User: Which surface does this 88-residue minibinder cover on its target, a plasmid stabilization protein from Campylobacterota?

Target: MTIEKKPKFLKALTGILLYISKDKKSAAIDFENELNRKIEDLVHFPLKYRSSYYFEDGAYRDMIYNGYTIIYKVEKEKILILEIFKWQNK

Starting binder: NEEQKAIENAAVANLQSRLDAIRSKLELFQAGVGGKKGQAELREELETMLSAFYEIARGDFLSFDSPDANSRIVEKFAIANPFLDALQ

A model of the two together, with the target as the first chain:
């Protein structure tokens, strides 16, 4: 089981990290490190988080981290990390 | 120092080289090259190239402690973002 981070997620994550870095770059590094640990844990527990609010297919899941929603999809041999955003920033 | 500056310059040049390759392949995609199967392959290749770019650029941004290097890397994100939007 492998992790595949899609470009839309990476673009959004970059924006979040640039924002955090305006205050303190070490905080952005900590944010990314902790998020990466939670994402890597999905290899062992792919269905740990509930079915996505944004999709009807149960393969789509919503991870909540530090006020952000990370949407991922569980496939047979890989986990796709699709998006990251703040719930209230819609 | 001279060694650190050379590392930063090489990193920025690598990011630009990656963006140039993405731009060229995006032009083929937008021109309709390769038929239905070829278009699917171009999209997949472009997504892979963009993902690699964002991963590397993010790592460079977080690891360099130079305002000049950081500013140059932020400019590369501004180039990449429209390429991804065009792929949507």
């Amino acid at each position: 089981m492998t992790i595949e981070k899609k470009p839309k997620f990476l673009k959004a994550l970059t924006g979040i990290l640039l924002y955090i870095s305006k205050d303190k770059k070490s905080a952005a590094i900590d944010f990314e490190n902790e998020l990466n640990r939670k994402i890597e844990d999905l290899v062992h527990f792919p269905l740990k988080y509930r079915s996505s609010y944004y999709f009807e297919d149960g393969a789509y899941r919503d991870m909540i981290y530090n006020g952000y929603t990370i949407i991922y999809k569980v496939e047979k041999e890989k986990i796709l990390i699709l998006e990251i955003f703040k719930w209230q920033n819609k | 120092n001279e060694e650190q500056k050379a590392i930063e310059n090489a990193a920025v040049a690598n990011l630009q080289s990656r963006l140039d390759a993405i731009r060229s392949k995006l032009e083929l995609f937008q021109a309709g090259v390769g038929g239905k199967k070829g278009q699917a392959e171009l999209r997949e290749e472009l997504e892979t190239m963009l993902s690699a770019f964002y991963e590397i650029a993010r790592g460079d941004f977080l690891s360099f402690d130079s305002p000049d290097a950081n500013s140059r890397i932020v400019e590369k994100f501004a180039i990449a973002n429209p390429f991804l939007d065009a792929l949507q």

Advisor: It covers a helical face where target Pro7, Leu10, Leu13, Thr14, Leu17, Leu18 and Ile29 form a largely nonpolar strip, bordered by lysines and Glu32. The binder meets it with helices 2 and 3 and the loop between them. Structures and outcomes here are all computed, with nothing made or measured. Each candidate modifies the best design so far, called the template.

User: What does Phe61Tyr + Leu62Glu do in helix 2?

Advisor: Phe61 rests against target Leu18, Ser21 and Lys25, and Leu62 against Ile29. Predicted affinity falls. Tyr61 loses Ser21, while Glu62 sits near target Glu32, so charge repulsion may contribute.

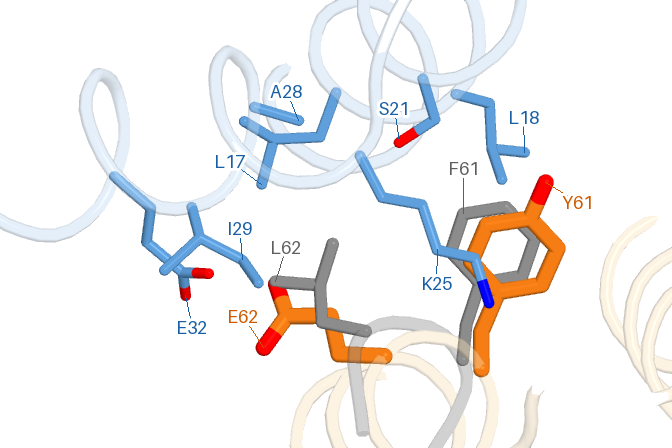
Phe61Tyr + Leu62Glu near target Leu18, Lys25, Ile29 and Glu32, with old side chains gray, new ones orange and target residues blue. Each close-up shows one of several predicted models, with close polar atoms joined by dashes; the text goes by what most predictions agree on, which may be fewer bonds.

User: And Phe64Leu + Phe77Tyr + Leu84Phe?

Advisor: In the loop, Phe64's backbone hydrogen-bonds to target Lys25. In helix 3, Phe77 covers target Thr14 and Leu18, and Leu84 covers Pro7 and Lys11. Predicted affinity is much lower. The loop bond survives and Phe84 adds target Lys8, but Tyr77 leaves Leu18 and bonds to Lys11's backbone. Uncovering that leucine could be part of the cost.

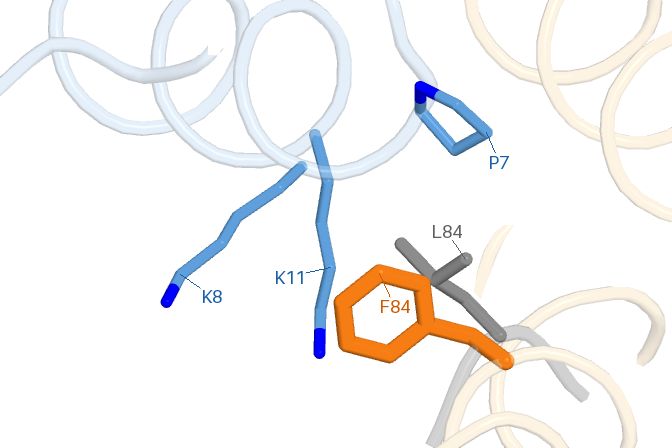
Leu84Phe beside target Pro7, Lys8 and Lys11.

User: What about Leu50Ile?

Advisor: Leu50, in helix 2, lies against target Pro7. Predicted affinity rises, making this the template. Ile50 only grazes Pro7, but binder Tyr54 gains target Thr14. Target Lys11 gains a backbone hydrogen bond with Asn81 and loses its salt bridge with Asp85. The branched isoleucine may seat the helices differently.

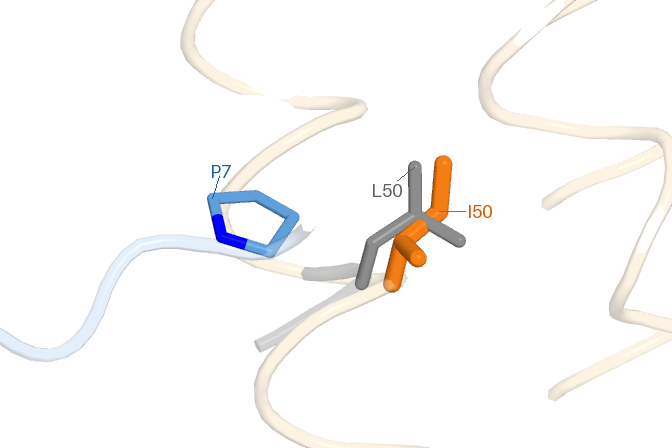
Leu50Ile beside target Pro7.

User: How does Leu84Phe fare alone?

Advisor: Leu84 touches target Pro7 and Lys11. The swap is expected to hurt. The ring adds Lys8 and Asp85's salt bridge returns, but the contacts just gained by binder Tyr54 and Asn81 disappear, perhaps because the extra bulk shifts the fit.

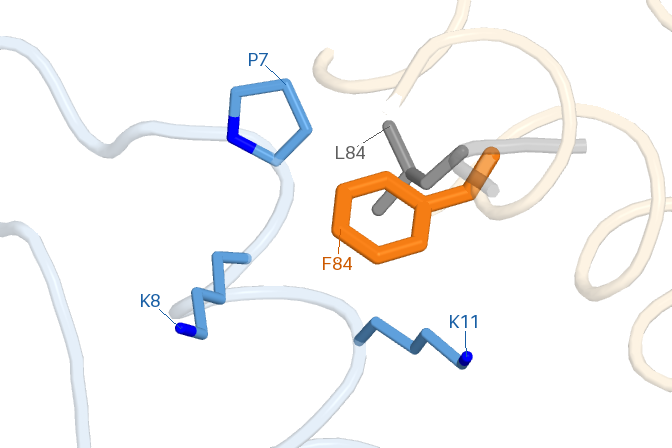
Leu84Phe with target Pro7, Lys8 and Lys11.

User: And Tyr54Asp + Asn70Gln?

Advisor: Tyr54, in helix 2, spans target Leu10, Lys11 and Thr14, while Asn70, in helix 3, hydrogen-bonds to target Lys25. Predicted affinity falls sharply. No reliable bound arrangement emerges, so new contacts are unknown. A short, charged aspartate plausibly makes a poor substitute for a ring on this nonpolar patch.

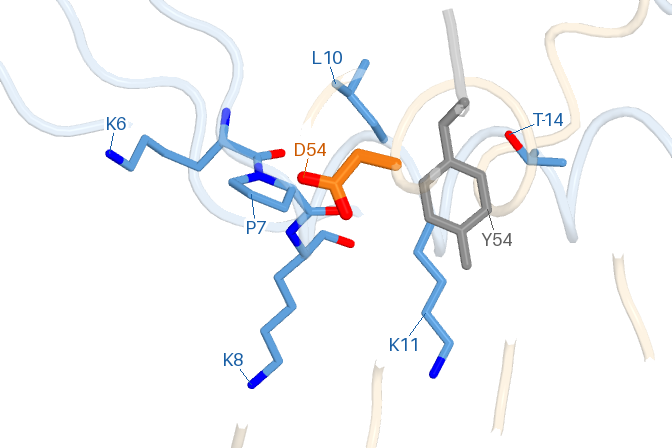
Tyr54Asp laid onto the template's pose, near target Leu10, Lys11 and Thr14.

User: What happens with Arg58Ile + Leu84Phe?

Advisor: Arg58, in helix 2, crosses target Leu13 and Leu17 and forms a salt bridge with Glu32; Leu84 touches target Pro7 and Lys11. Predicted affinity is higher, and both swaps enter the template. Ile58 covers Leu13, Thr14 and Leu17, Phe84 adds Lys8, and binder Glu47, Ser51 and Glu55 gain polar contacts with target Lys5 or Lys6. Since Leu84Phe alone is unfavorable, Ile58 probably drives the gain, suiting the leucines better than a charged residue does.

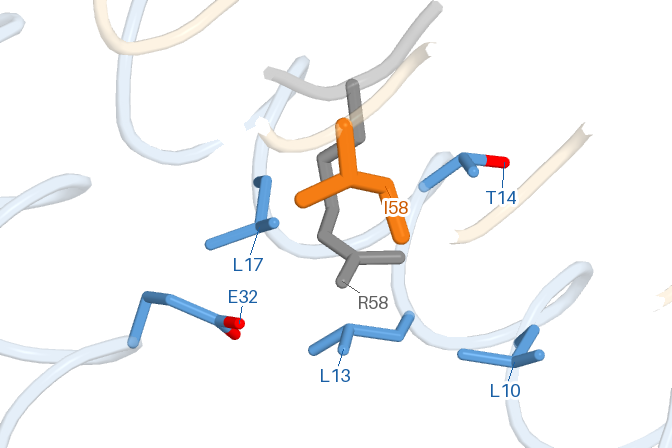
Arg58Ile among target Leu13, Thr14, Leu17 and Glu32.

User: And Ile58Val + Asn70Gln + Phe77Met?

Advisor: Ile58 meets target Leu13, Thr14 and Leu17, Asn70 bonds to Lys25, and Phe77 covers Thr14 and Leu18. The predicted effect is strongly negative. Val58 loses Leu13, Met77 loses Leu18, and Gln70 scarcely reaches Lys25. Thinner coverage of the strip is a likely cause, though no single swap can be blamed.

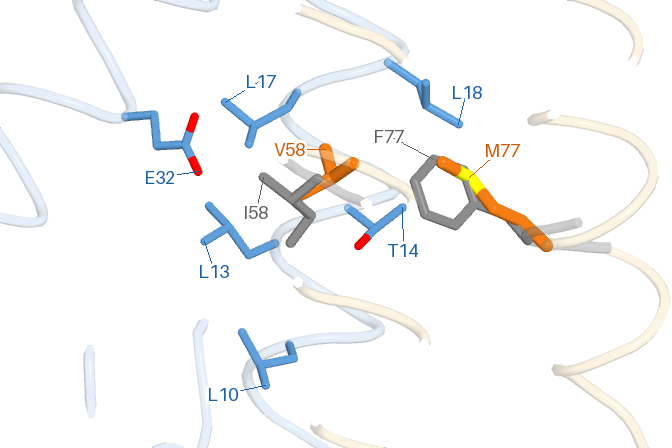
Ile58Val + Phe77Met along target Leu13, Thr14, Leu17 and Leu18.

User: What about Tyr54Arg + Phe64Tyr?

Advisor: Tyr54 lies over target Leu10, Lys11 and Thr14, and Phe64's backbone bonds to Lys25. Predicted affinity is far lower. Tyr64 keeps that bond, but Arg54 loses Thr14, and binder Ile58 loses Thr14 and Leu17. A positive charge may sit poorly on this lysine-edged nonpolar surface.

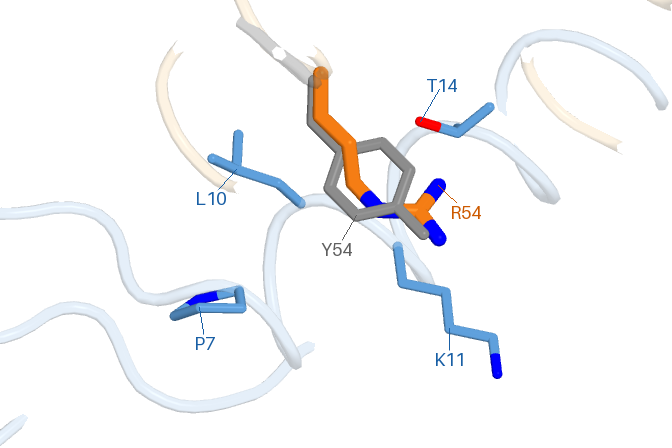
Tyr54Arg beside target Leu10, Lys11 and Thr14.

User: And Tyr54Met + Phe84Trp?

Advisor: Tyr54 has those same partners, and Phe84 touches target Pro7, Lys8 and Lys11. This candidate is expected to hurt. Trp84 keeps its neighbors, but Met54 misses Thr14, and binder Ile58 loses its hold on the strip. The tyrosine ring may help position the surrounding helix.

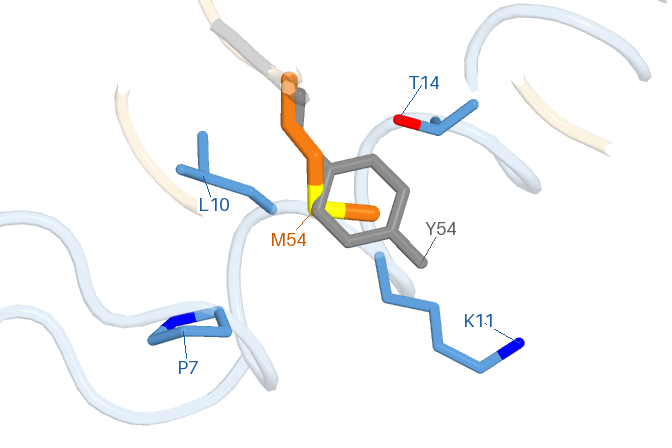
Tyr54Met near target Leu10, Lys11 and Thr14.

User: How does Glu47Trp + Asn81Gln compare?

Advisor: Glu47, in helix 2, pairs with target Lys6 and touches Pro7; Asn81, in helix 3, leans on target Lys11. Predicted affinity is about the same, so the template stays. Trp47 retains only Pro7, while Gln81 hydrogen-bonds to Lys11, possibly offsetting polar contacts lost here and elsewhere.

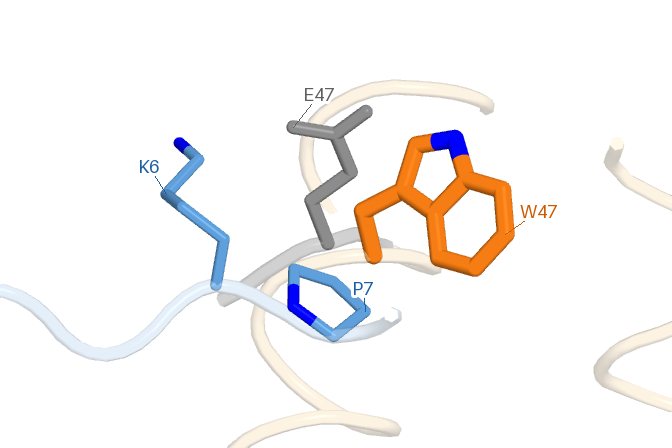
Glu47Trp beside target Lys6 and Pro7.

User: And Glu47Tyr + Ile58Phe?

Advisor: Glu47 contacts target Lys6 and Pro7, and Ile58 sits on Leu13, Thr14 and Leu17. Predicted affinity falls steeply. The binder cannot be placed with confidence, so contacts offer no explanation. Phenylalanine may be too bulky at position 58.

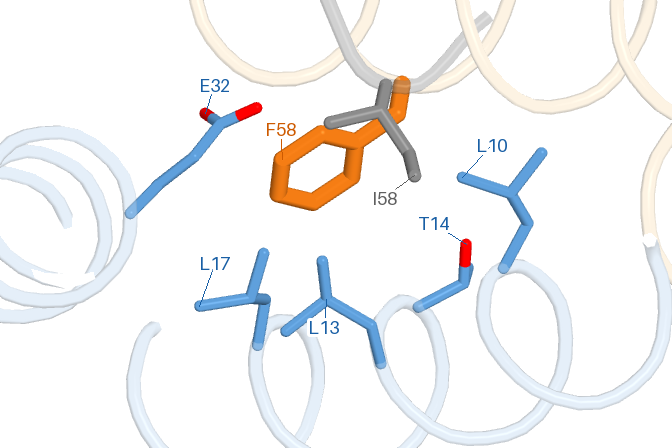
Ile58Phe with target Leu13, Thr14 and Leu17.

User: What about Glu47Tyr + Leu62Lys?

Advisor: Glu47 again meets target Lys6 and Pro7, while Leu62 touches Ala28, Ile29 and Glu32. The predicted effect is neutral, and neither swap is kept. Tyr47 retains only Pro7. Lys62 loses Ala28 but forms a salt bridge with Glu32 and a hydrogen bond with target Asn33, perhaps an even trade. Tolerance of Tyr47 here points toward Phe58 as the previous candidate's problem.

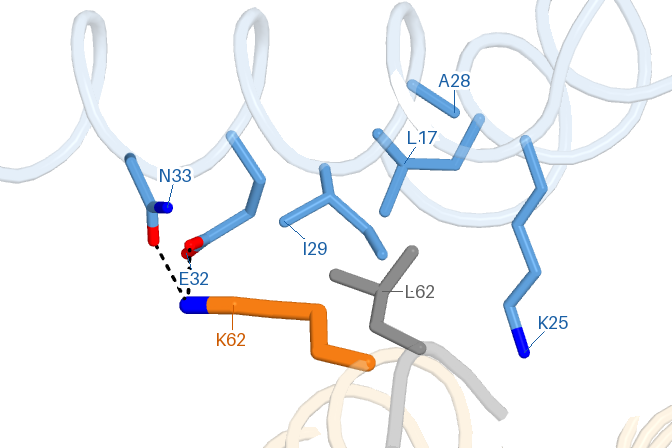
Leu62Lys near target Ala28, Ile29, Glu32 and Asn33.

User: And Ser63Arg?

Advisor: Ser63, in helix 2, has no lasting contact with the target. Predicted affinity is essentially unchanged, and the template stands. Arginine finds no partner either, presumably because it lies outside the interface.

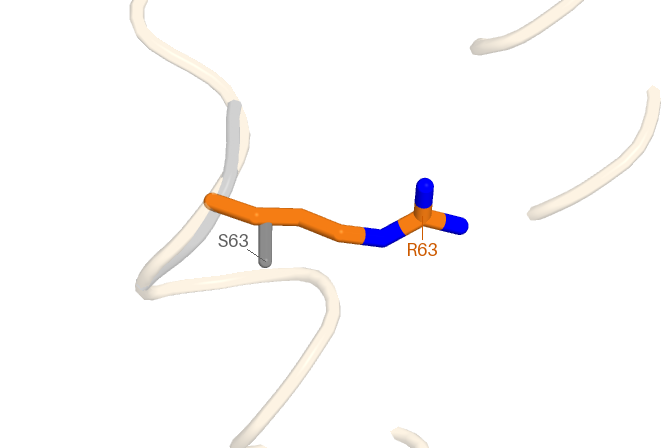
Ser63Arg, with no target residue close enough to show.

User: What does Ser51Lys + Asn81Tyr do?

Advisor: Ser51, in helix 2, hydrogen-bonds to the backbone of target Lys5, and Asn81 touches Lys11. The pair is expected to hurt considerably. Lys51 pairs with target Glu4 and touches Pro7 and Leu10, while Tyr81 bonds to Thr14. However, target Lys5 loses both the serine's bond and its salt bridge with binder Glu55. Those losses, or crowding, may outweigh the additions.

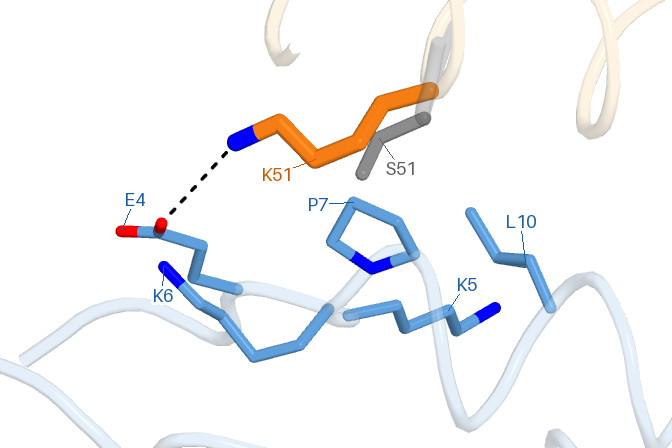
Ser51Lys among target Glu4, Lys5, Pro7 and Leu10.

User: And Gly59Ala + Asn70Leu + Pro82Glu?

Advisor: Gly59 in helix 2 and Pro82 in helix 3 have no regular target partners; Asn70 bonds to target Lys25. The predicted effect is positive, and this becomes the template. Leu70 merely brushes Lys25, which now forms a salt bridge with binder Asp65. Ala59 and Glu82 stay out of contact. Replacing glycine and proline may steady the helices, but the swaps' contributions cannot be separated.

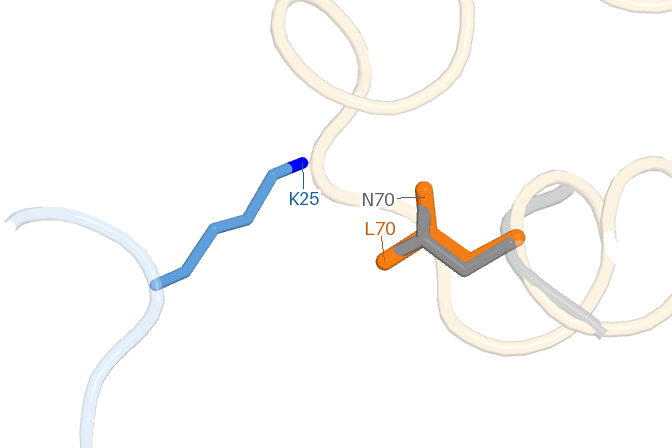
Asn70Leu beside target Lys25.

User: What about Leu70Ala?

Advisor: Leu70 makes only glancing contact with target Lys25. Predicted affinity holds about level, and leucine stays. Ala70 has no steady partner, suggesting that the leucine's contact matters little.

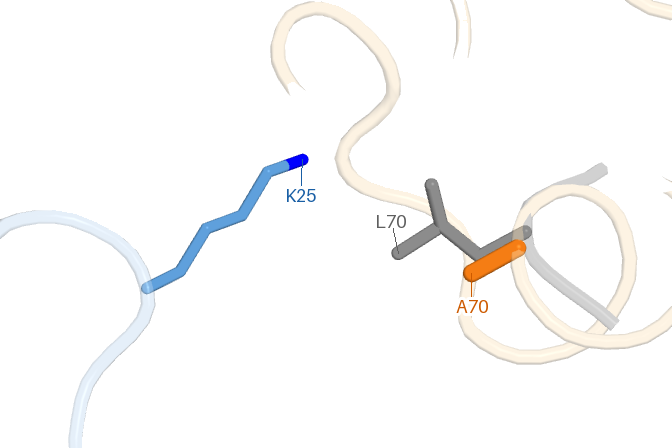
Leu70Ala near target Lys25.

User: And Ile58Tyr?

Advisor: Ile58 covers target Leu13, Thr14 and Leu17. Predicted affinity is lower. Tyr58 keeps the leucines and hydrogen-bonds to target Glu32, but neither it nor binder Tyr54 touches Thr14. The larger ring may prevent close seating.

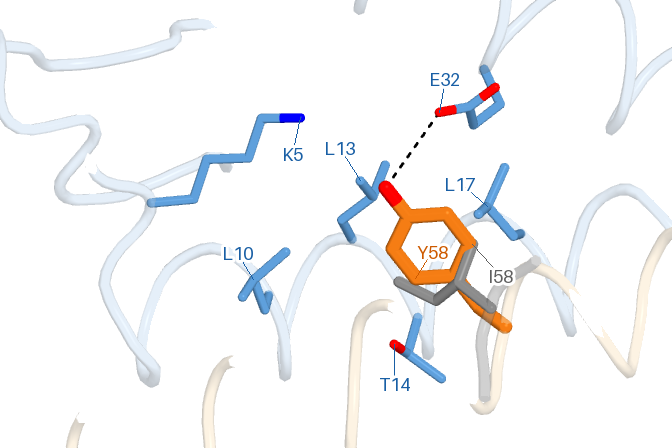
Ile58Tyr among target Leu13, Thr14, Leu17 and Glu32.

User: Which design is best overall?

Advisor: The one carrying Leu50Ile + Arg58Ile + Gly59Ala + Asn70Leu + Pro82Glu + Leu84Phe. Its predicted affinity is far higher than the starting binder's, and its interface is modelled confidently.

Sequence: NEEQKAIENAAVANLQSRLDAIRSKLELFQAGVGGKKGQAELREELETMISAFYEIAIADFLSFDSPDALSRIVEKFAIANEFFDALQ

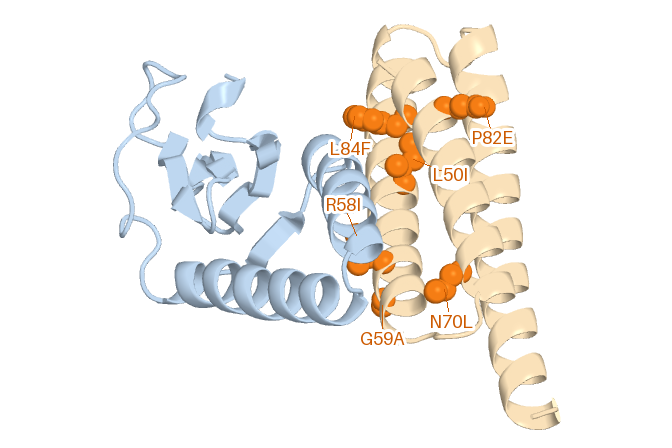
The final complex, with the target pale blue, the binder pale orange and changed side chains as orange spheres.

User: What does this target want from a binder?

Advisor: The predictions favor close, mostly nonpolar coverage from target Leu10 to Leu18. On the binder, that means aromatic Tyr54, Phe61 and Phe77 around a medium-sized, branched Ile58, although the evidence for the aromatics comes from combined swaps.

Toward the edges, they favor Ile50 by target Pro7, a small hydrogen-bonding Ser51 by target Lys5, and helix-friendly residues at binder positions 59 and 82. Binder Glu47, Asp65 and Asp85 pair with target lysines. Binder positions 47, 63 and 70 tolerate some variation, and Phe84 is carried along without a demonstrated benefit of its own.

They argue against replacing Tyr54 with charged or flexible side chains, putting arginine or an aromatic ring at 58, placing an acid at 62 beside target Glu32, and gaining polar contacts at the price of uncovering target Thr14 or Leu18.